Our target is a sporulation initiation factor Spo0A C-terminal domain-containing protein from Flavonifractor, or possibly one domain of it: MEIAARLRQLGFPSNYVGFPYLACAISLVQTEPEYLYQVFKCLYPAVATAFQTSAACVERDIRTLLCAYWRSGGQPLLQAISPRPLTARPTVSELIALLSGYFQDVGDL

We start from this antibody Fv: VH: EVQLVESGGGLVQPGGSLRLSCAASGFTSNDYGTHWVRQAPGKGLEWVAYIYPGDDYTSYADSVKGRFTISADTSKNTAYLQMNSLRAEDTAVYYCARYDYEDGDDVLYWGQGTLVTVSS VL: DIQMTQSPSSLSASVGDRVTITCRASQSIGDYLAWYQQKPGKAPKLLIYSTDNLESGVPSRFSGSRSGTDFTLTISSLQPEDFATYYCQQDYDLPYTFGQGTKVEIK

In silico complex, binder last:
Amino acid sequence: MEIAARLRQLGFPSNYVGFPYLACAISLVQTEPEYLYQVFKCLYPAVATAFQTSAACVERDIRTLLCAYWRSGGQPLLQAISPRPLTARPTVSELIALLSGYFQDVGDL
Amino acid sequence: EVQLVESGGGLVQPGGSLRLSCAASGFTSNDYGTHWVRQAPGKGLEWVAYIYPGDDYTSYADSVKGRFTISADTSKNTAYLQMNSLRAEDTAVYYCARYDYEDGDDVLYWGQGTLVTVSS
Amino acid sequence: DIQMTQSPSSLSASVGDRVTITCRASQSIGDYLAWYQQKPGKAPKLLIYSTDNLESGVPSRFSGSRSGTDFTLTISSLQPEDFATYYCQQDYDLPYTFGQGTKVEIK
Repeated sequence: MEIAARLRQLGFPSNYVGFPYLACAISLVQTEPEYLYQVFKCLYPAVATAFQTSAACVERDIRTLLCAYWRSGGQPLLQAISPRPLTARPTVSELIALLSGYFQDVGDL
Repeated sequence: EVQLVESGGGLVQPGGSLRLSCAASGFTSNDYGTHWVRQAPGKGLEWVAYIYPGDDYTSYADSVKGRFTISADTSKNTAYLQMNSLRAEDTAVYYCARYDYEDGDDVLYWGQGTLVTVSS
Repeated sequence: DIQMTQSPSSLSASVGDRVTITCRASQSIGDYLAWYQQKPGKAPKLLIYSTDNLESGVPSRFSGSRSGTDFTLTISSLQPEDFATYYCQQDYDLPYTFGQGTKVEIK
């Protein structure tokens, strides 16, 4: 199943500019997990190149999407796939790490 | 009671150095970077530098590249601006600014500013 | 670096007037533009982010718009507390450059 379809199943609104950025970031991390240690240096620039935007826009637009998701009651769906209790909204990098790990495991089955 | 407090400003001679601090308190997230913005007396705002502490990504305005270094100590919730080879045109009030997550939204906070005067 | 050209540099207006301030980007920046208000001796205050979104607590008489690389801040009915200096800032790409500012003065 495509990463974008999995994001929609978890309730991420696909009409946000950050939605395709998040999908791309997850795909890159699945291929190269080292991106998670250099998000502003490497991951966001790589996504930015693909979408002809800037690394700053990538991070901000993903964060805007995450804020909207959390406000609209997305926490239970995200908690259901998280290995740990989510007592607060994850950071953008934590979200990418969580989703890339989950989608990798489901995709391998 | 989220706040940012700048400190370390003062009078310095041309060619001298200063280190500014931006101490954050009451913030709920450490995934936000810190900006420095300055304003010369009677002039407009000028963006100076940014650090994202998660991977030590930094960015600088051309006017300060090679002279200023931004850093952060996440254990102290503090960002620093090391200013070397200071010039008269670096005279300004220096502000720090940072977002935090608050009540389901991102909110931008500013400090009150610290004055740096570069004069013979 | 992206240059932000703001105009006018100053204007005089009366309470109740409609005020328009413009800002032009030297390249496409999408909607990634913010407007700030600053009063003497104070830190800047964010009014509008992403072209037309009001920050929490900002009165609805403030609005923003875009046409291409031209951005506009509008104050529909100027109030006494609105006499200040206004700045645009692009936040599309680092360095996040500011416009030169517009001082709004009482006539």

The site is largely helical. On the target, keep in view a loop from Gln38 to Lys41, a stretch around Ser54 and Cys57, and the positively charged Arg60, Arg63, Arg71 and Arg89. I label antibody residues heavy-chain or light-chain, and unlabelled residues are the target's. Numbering runs sequentially along each chain. All the structures and binding effects are computed, and experiments would have to confirm them.

Each design modifies the parent, meaning the best design so far.

## Design 1

We begin with heavy-chain D105G and light-chain D93Q. The first aspartate forms a salt bridge with Arg71, and the second rests against Ser54. The sequence containing both is predicted to bind far more loosely. The glycine only grazes Cys67 and Arg71, and the glutamine hardly reaches Ser54. Losing the charge pair may be to blame, but either change could contribute.

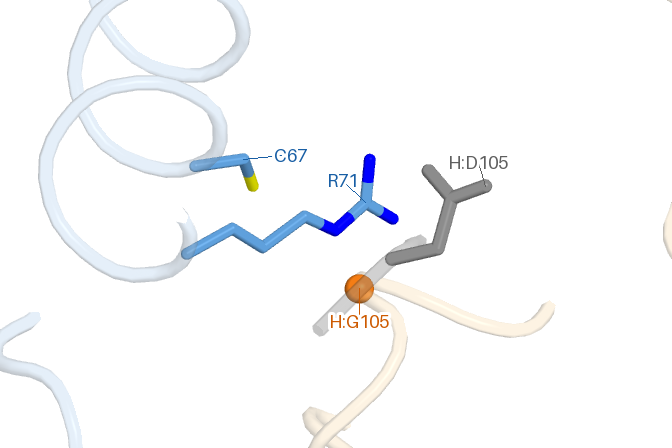
Heavy-chain D105G is shown near Cys67 and Arg71, with the old side chain in gray, the new residue in orange and the target in blue. The close-ups each come from a single predicted structure, whose polar contacts are dashed; the discussion ignores those that don't recur across predictions.

## Design 2

Next comes heavy-chain D55S. This aspartate lies against Gln38, Phe40 and Lys41 and hydrogen-bonds to the backbone of Val39, Phe40 and Lys41. The predicted consequence is that binding worsens sharply. No reliable pose emerges, but serine is plausibly too short, and lacks the charge, to hold that backbone.

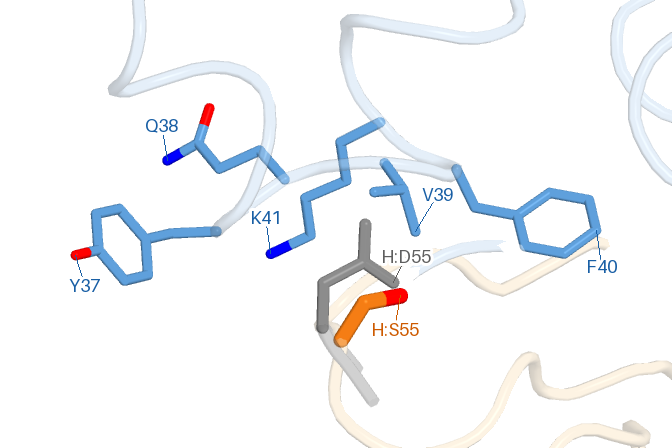
Heavy-chain D55S is laid onto the parent's pose beside Tyr37 through Lys41.

## Design 3

Now heavy-chain D105S alone replaces the partner of Arg71. Under this change, modelled binding is worse. The serine finds no lasting contact, while heavy-chain Asp106 loses its packing against Arg63 and light-chain Tyr32 its packing against Asp61. Together with the first design, this suggests that the salt bridge helps in the starting pose.

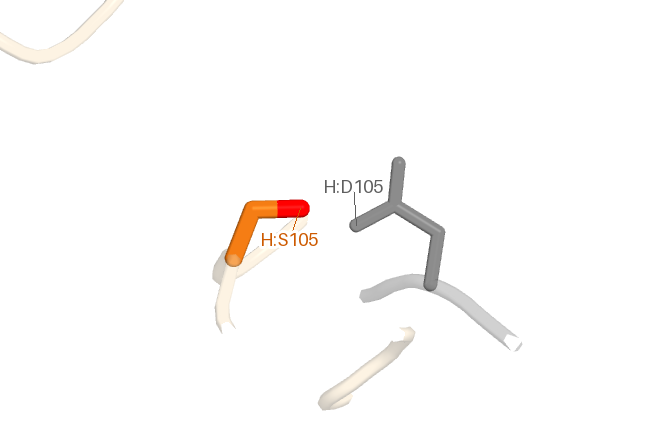
Heavy-chain D105S is shown with the parent laid onto the new pose and no target residue close enough to draw.

## Design 4

Heavy-chain Y57H and Y101P replace a tyrosine on Phe40 and Lys41 and another on Arg89. The sequence containing them is expected to bind much more loosely. Its pose is uncertain. Proline may distort CDR-H3, or histidine may cover less surface, and we cannot separate the two.

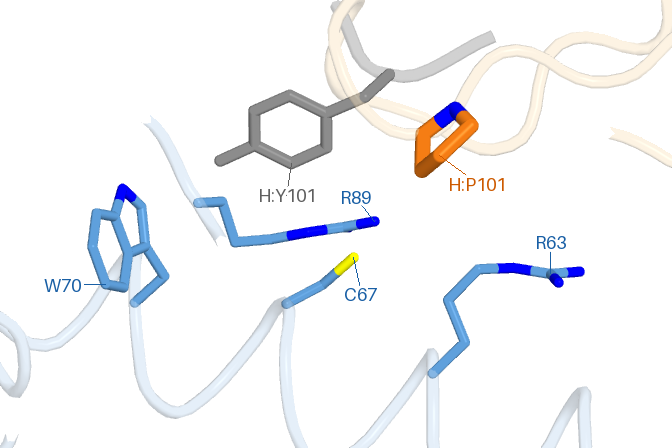
Heavy-chain Y101P is laid onto the parent's pose near Arg63, Cys67, Trp70 and Arg89.

## Design 5

Heavy-chain D55I returns us to the aspartate holding the backbone around Phe40. Here the consequence is a large drop in predicted binding. We have no dependable pose to inspect, but isoleucine's side chain cannot accept hydrogen bonds, which is a likely reason.

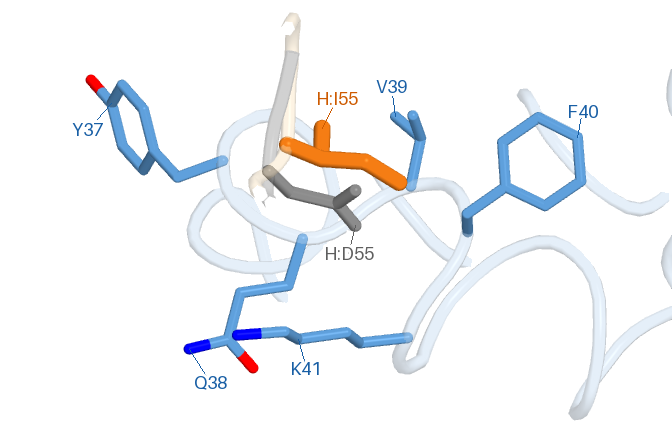
Heavy-chain D55I is superimposed on the parent's pose beside Tyr37 through Lys41.

## Design 6

Heavy-chain D55N keeps the shape of that same loop-binding aspartate and removes its charge. Under D55N, computed binding is worse, though less so than with serine or isoleucine. The asparagine makes no stable contact, although heavy-chain Tyr52 now reaches Tyr44 and Glu59. All three replacements point toward a need for the carboxylate, a strong acceptor for backbone NH groups.

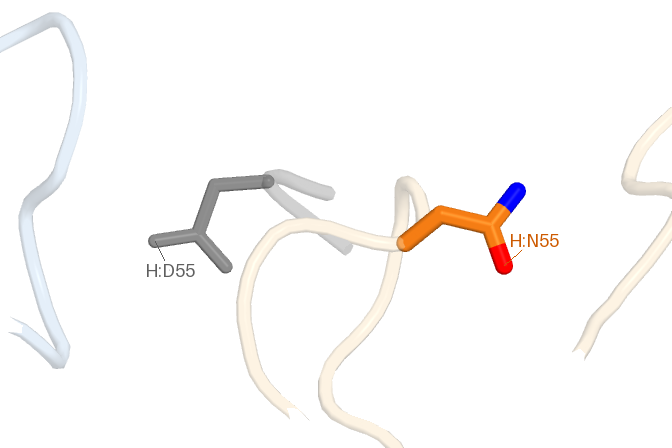
Heavy-chain D55N is shown with the parent laid onto the new pose and no target residue in drawing range.

## Design 7

Heavy-chain Y52I swaps a ring lying against Val39 and Phe40 for a branched side chain. This sequence is predicted to bind far more loosely. Isoleucine touches Phe40 and Glu59, but the antibody shifts, bringing heavy-chain Asp55 close to Glu59. The ring may help position the antibody so that these negative charges stay apart.

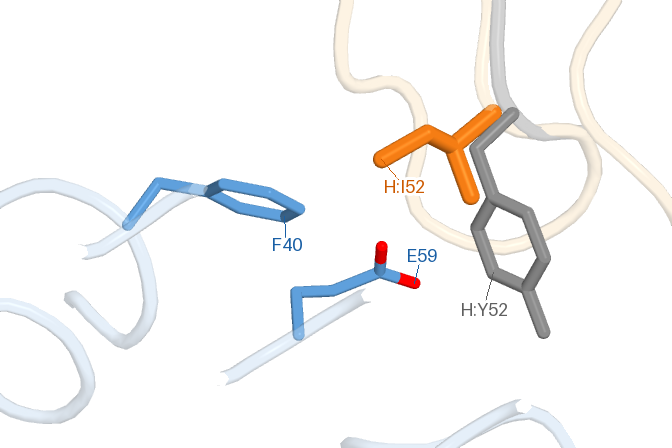
Heavy-chain Y52I appears beside Phe40 and Glu59, with the parent laid onto the new pose.

## Design 8

Still working from the starting sequence, we pair heavy-chain Y32P with light-chain Y32R. The heavy-chain tyrosine hydrogen-bonds to Arg89, while the light-chain one lies over Cys57, Arg60 and Asp61 and hydrogen-bonds to the last. The predicted consequence is that binding improves, and this becomes the parent.

The pose shifts. Proline settles against Arg63, heavy-chain Tyr50 meets Phe40, and heavy-chain Tyr52 hydrogen-bonds to Tyr44. The new arginine lies against Arg60 despite their like charges. The gain may come from this overall reseating, and neither change can claim it alone.

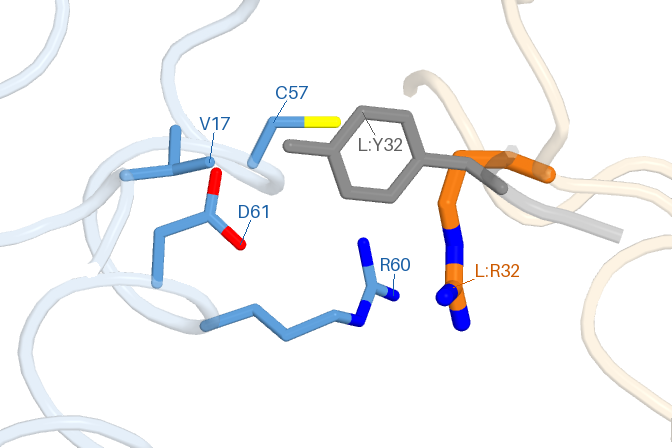
Light-chain Y32R is shown with Val17, Cys57, Arg60 and Asp61.

## Design 9

Consider heavy-chain Y52H with heavy-chain G104Y. The tyrosine now contacts Phe40, Tyr44 and Glu59, and the glycine just brushes Thr64. Under this pair, modelled binding is far worse. The added tyrosine reaches Cys67, Ala68 and Arg71, but histidine keeps only Phe40, and neighbouring contacts fall away. That fits a need for tyrosine at heavy-chain position 52, though the extra bulk in CDR-H3 could also hurt.

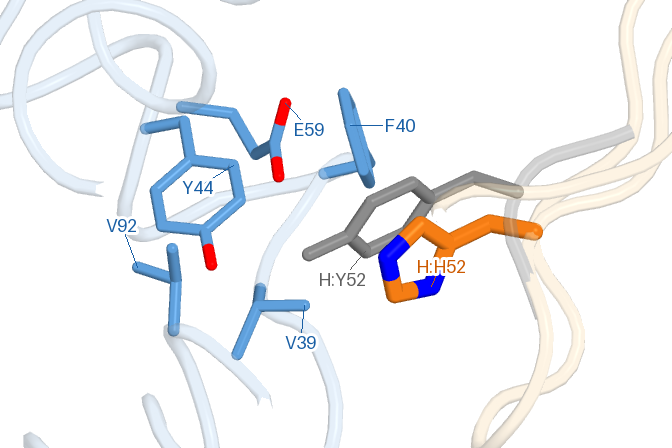
Heavy-chain Y52H is shown among Val39, Phe40, Tyr44, Glu59 and Val92.

## Design 10

We turn to light-chain Y92H and Y96R. The first tyrosine covers Thr53, Ser54 and Cys57, and the second touches Ala56 and hydrogen-bonds to Arg60. The sequence containing both is expected to bind much more loosely. Histidine retains the Cys57 contact and a backbone hydrogen bond to Ser54, but arginine scarcely meets Ala56, and light-chain Asp91 loses its backbone bond to Arg60. Lost packing and more positive charge near Arg60 are both plausible causes.

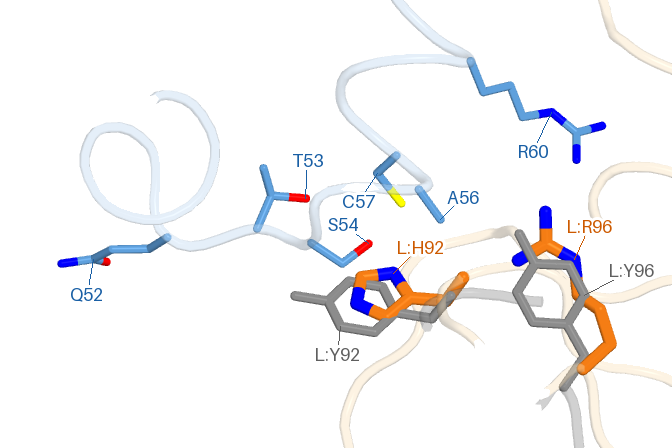
Light-chain Y92H and Y96R are shown with Gln52, Thr53, Ser54, Ala56, Cys57 and Arg60.

## Design 11

Light-chain G30L replaces a glycine with no regular contact, while light-chain R32Y turns the arginine beside Arg60 back into tyrosine. The computed consequence is that binding worsens greatly. Leucine skims Thr53, and tyrosine again contacts Cys57, Arg60 and Asp61. These contacts don't explain the loss. The arginine may matter, or the loop may need glycine's flexibility.

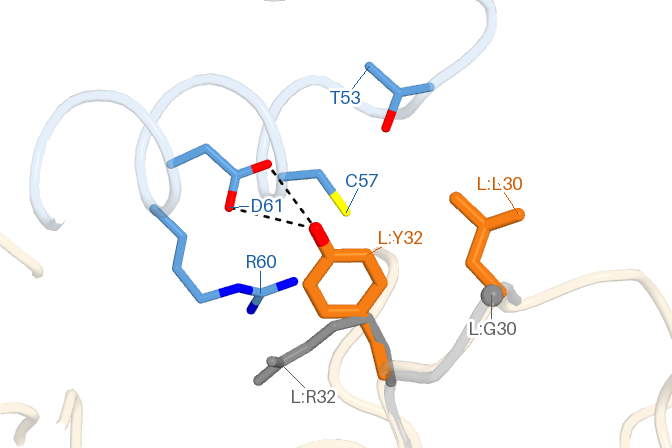
Light-chain R32Y and G30L are shown with Thr53, Cys57, Arg60 and Asp61.

## Design 12

Heavy-chain D56G removes an aspartate that has no consistent contact with the target. Under D56G, predicted binding is better, and we carry it forward in the parent. Glycine makes no lasting contact either, but heavy-chain Tyr52 regains Val39. Perhaps added flexibility, or less negative charge next to heavy-chain Asp55, lets CDR-H2 sit more comfortably.

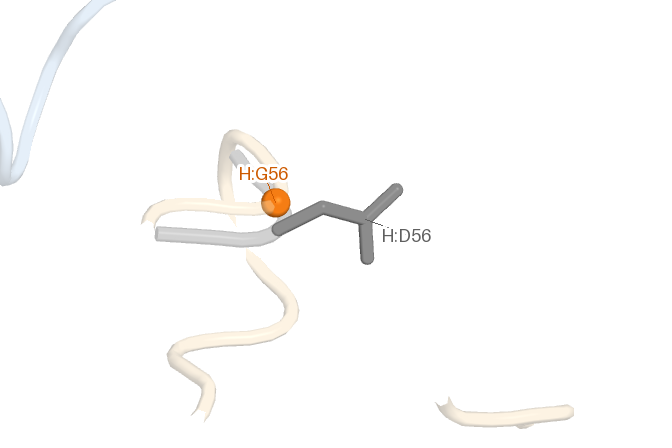
Heavy-chain D56G is shown with no target residue near enough to draw.

## Design 13

Heavy-chain Y57W enlarges the ring resting on Phe40 and Lys41. This sequence is predicted to bind about as tightly as the parent, which we keep. Tryptophan touches the same residues, so the larger ring apparently adds little.

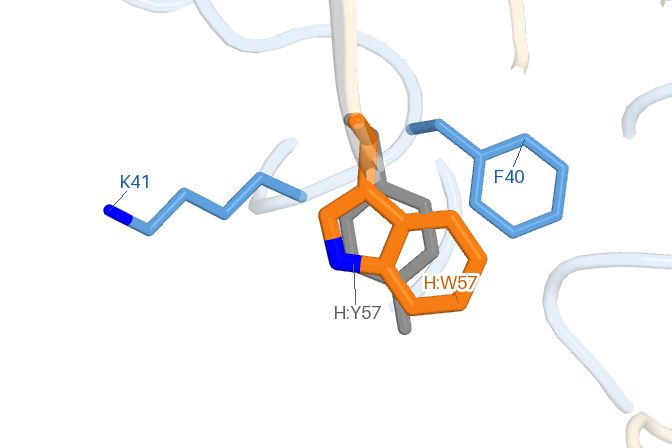
Heavy-chain Y57W is shown beside Phe40 and Lys41.

## Design 14

Heavy-chain D106R reverses the charge of the aspartate that forms salt bridges with Arg60 and Arg63. The expected consequence is much weaker binding. The pose is unresolved, but trading attraction to those arginines for repulsion is the likely explanation.

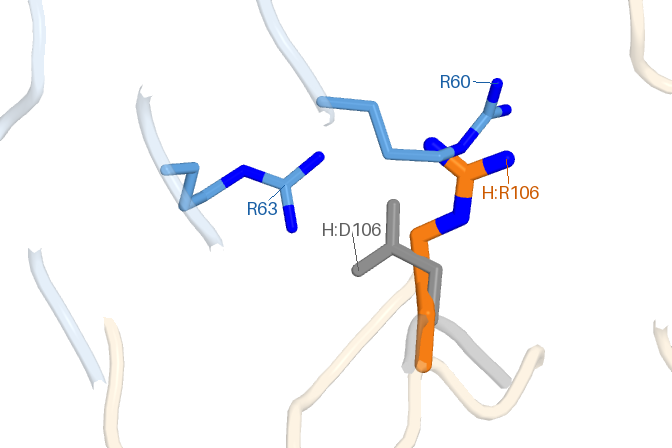
Heavy-chain D106R is laid onto the parent's pose beside Arg60 and Arg63.

## Design 15

Heavy-chain Y101I replaces a tyrosine that, in this parent, lies along Thr64, Cys67 and Arg71. Under Y101I, modelled binding is essentially unaffected, and the parent stays. Isoleucine keeps Thr64 and Cys67. It loses Arg71, and heavy-chain Ser29 loses its hydrogen bond to Arg89, seemingly at little cost.

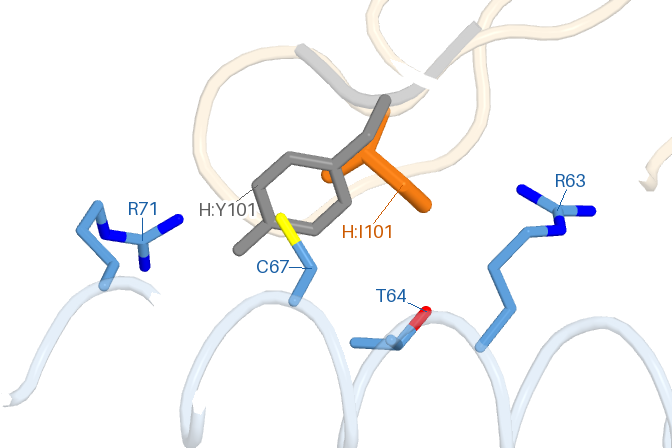
Heavy-chain Y101I is shown with Arg63, Thr64, Cys67 and Arg71.

## Design 16

Heavy-chain Y101H puts a smaller, polar ring in place of that same tyrosine on Thr64, Cys67 and Arg71. The prediction is that binding roughly holds, so we keep the parent. Histidine also retains Thr64 and Cys67, suggesting that quite different side chains can cover this patch.

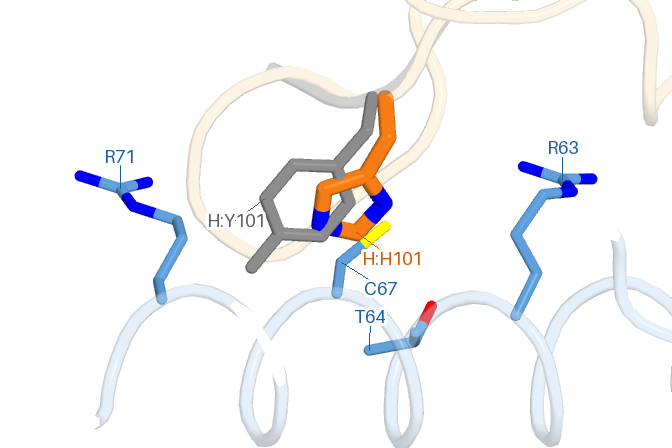
Heavy-chain Y101H is shown with Arg63, Thr64, Cys67 and Arg71.

## What the predictions favor

The best overall is design 12, which carries heavy-chain Y32P and D56G with light-chain Y32R and is predicted to bind far better than the start: VH: EVQLVESGGGLVQPGGSLRLSCAASGFTSNDPGTHWVRQAPGKGLEWVAYIYPGDGYTSYADSVKGRFTISADTSKNTAYLQMNSLRAEDTAVYYCARYDYEDGDDVLYWGQGTLVTVSS VL: DIQMTQSPSSLSASVGDRVTITCRASQSIGDRLAWYQQKPGKAPKLLIYSTDNLESGVPSRFSGSRSGTDFTLTISSLQPEDFATYYCQQDYDLPYTFGQGTKVEIK

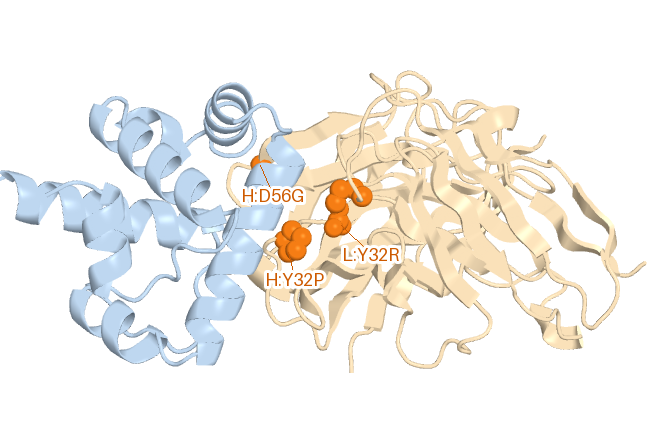
The final complex shows the target in pale blue and the antibody in pale orange, with side chains that differ from the start as orange spheres.

Its interface is modelled with confidence, and the gains seem to come from adjusting how the antibody sits. The predictions favor keeping heavy-chain Pro32 and light-chain Arg32 together, along with glycine at heavy-chain position 56.

To carry the interface, they favor carboxylates at heavy-chain 55, against the backbone of Val39 to Lys41, and at heavy-chain 106, against Arg60 and Arg63. They favor tyrosine at heavy-chain 52, beside Phe40 and Tyr44, and at light-chain 92 and 96, although those two are only tested together. There is more freedom at heavy-chain 57, which accepts tyrosine or tryptophan, and at heavy-chain 101, which accepts tyrosine, isoleucine or histidine.

For predicted binding, then, avoid neutralizing heavy-chain Asp55, making heavy-chain position 106 positive, or shrinking heavy-chain Tyr52.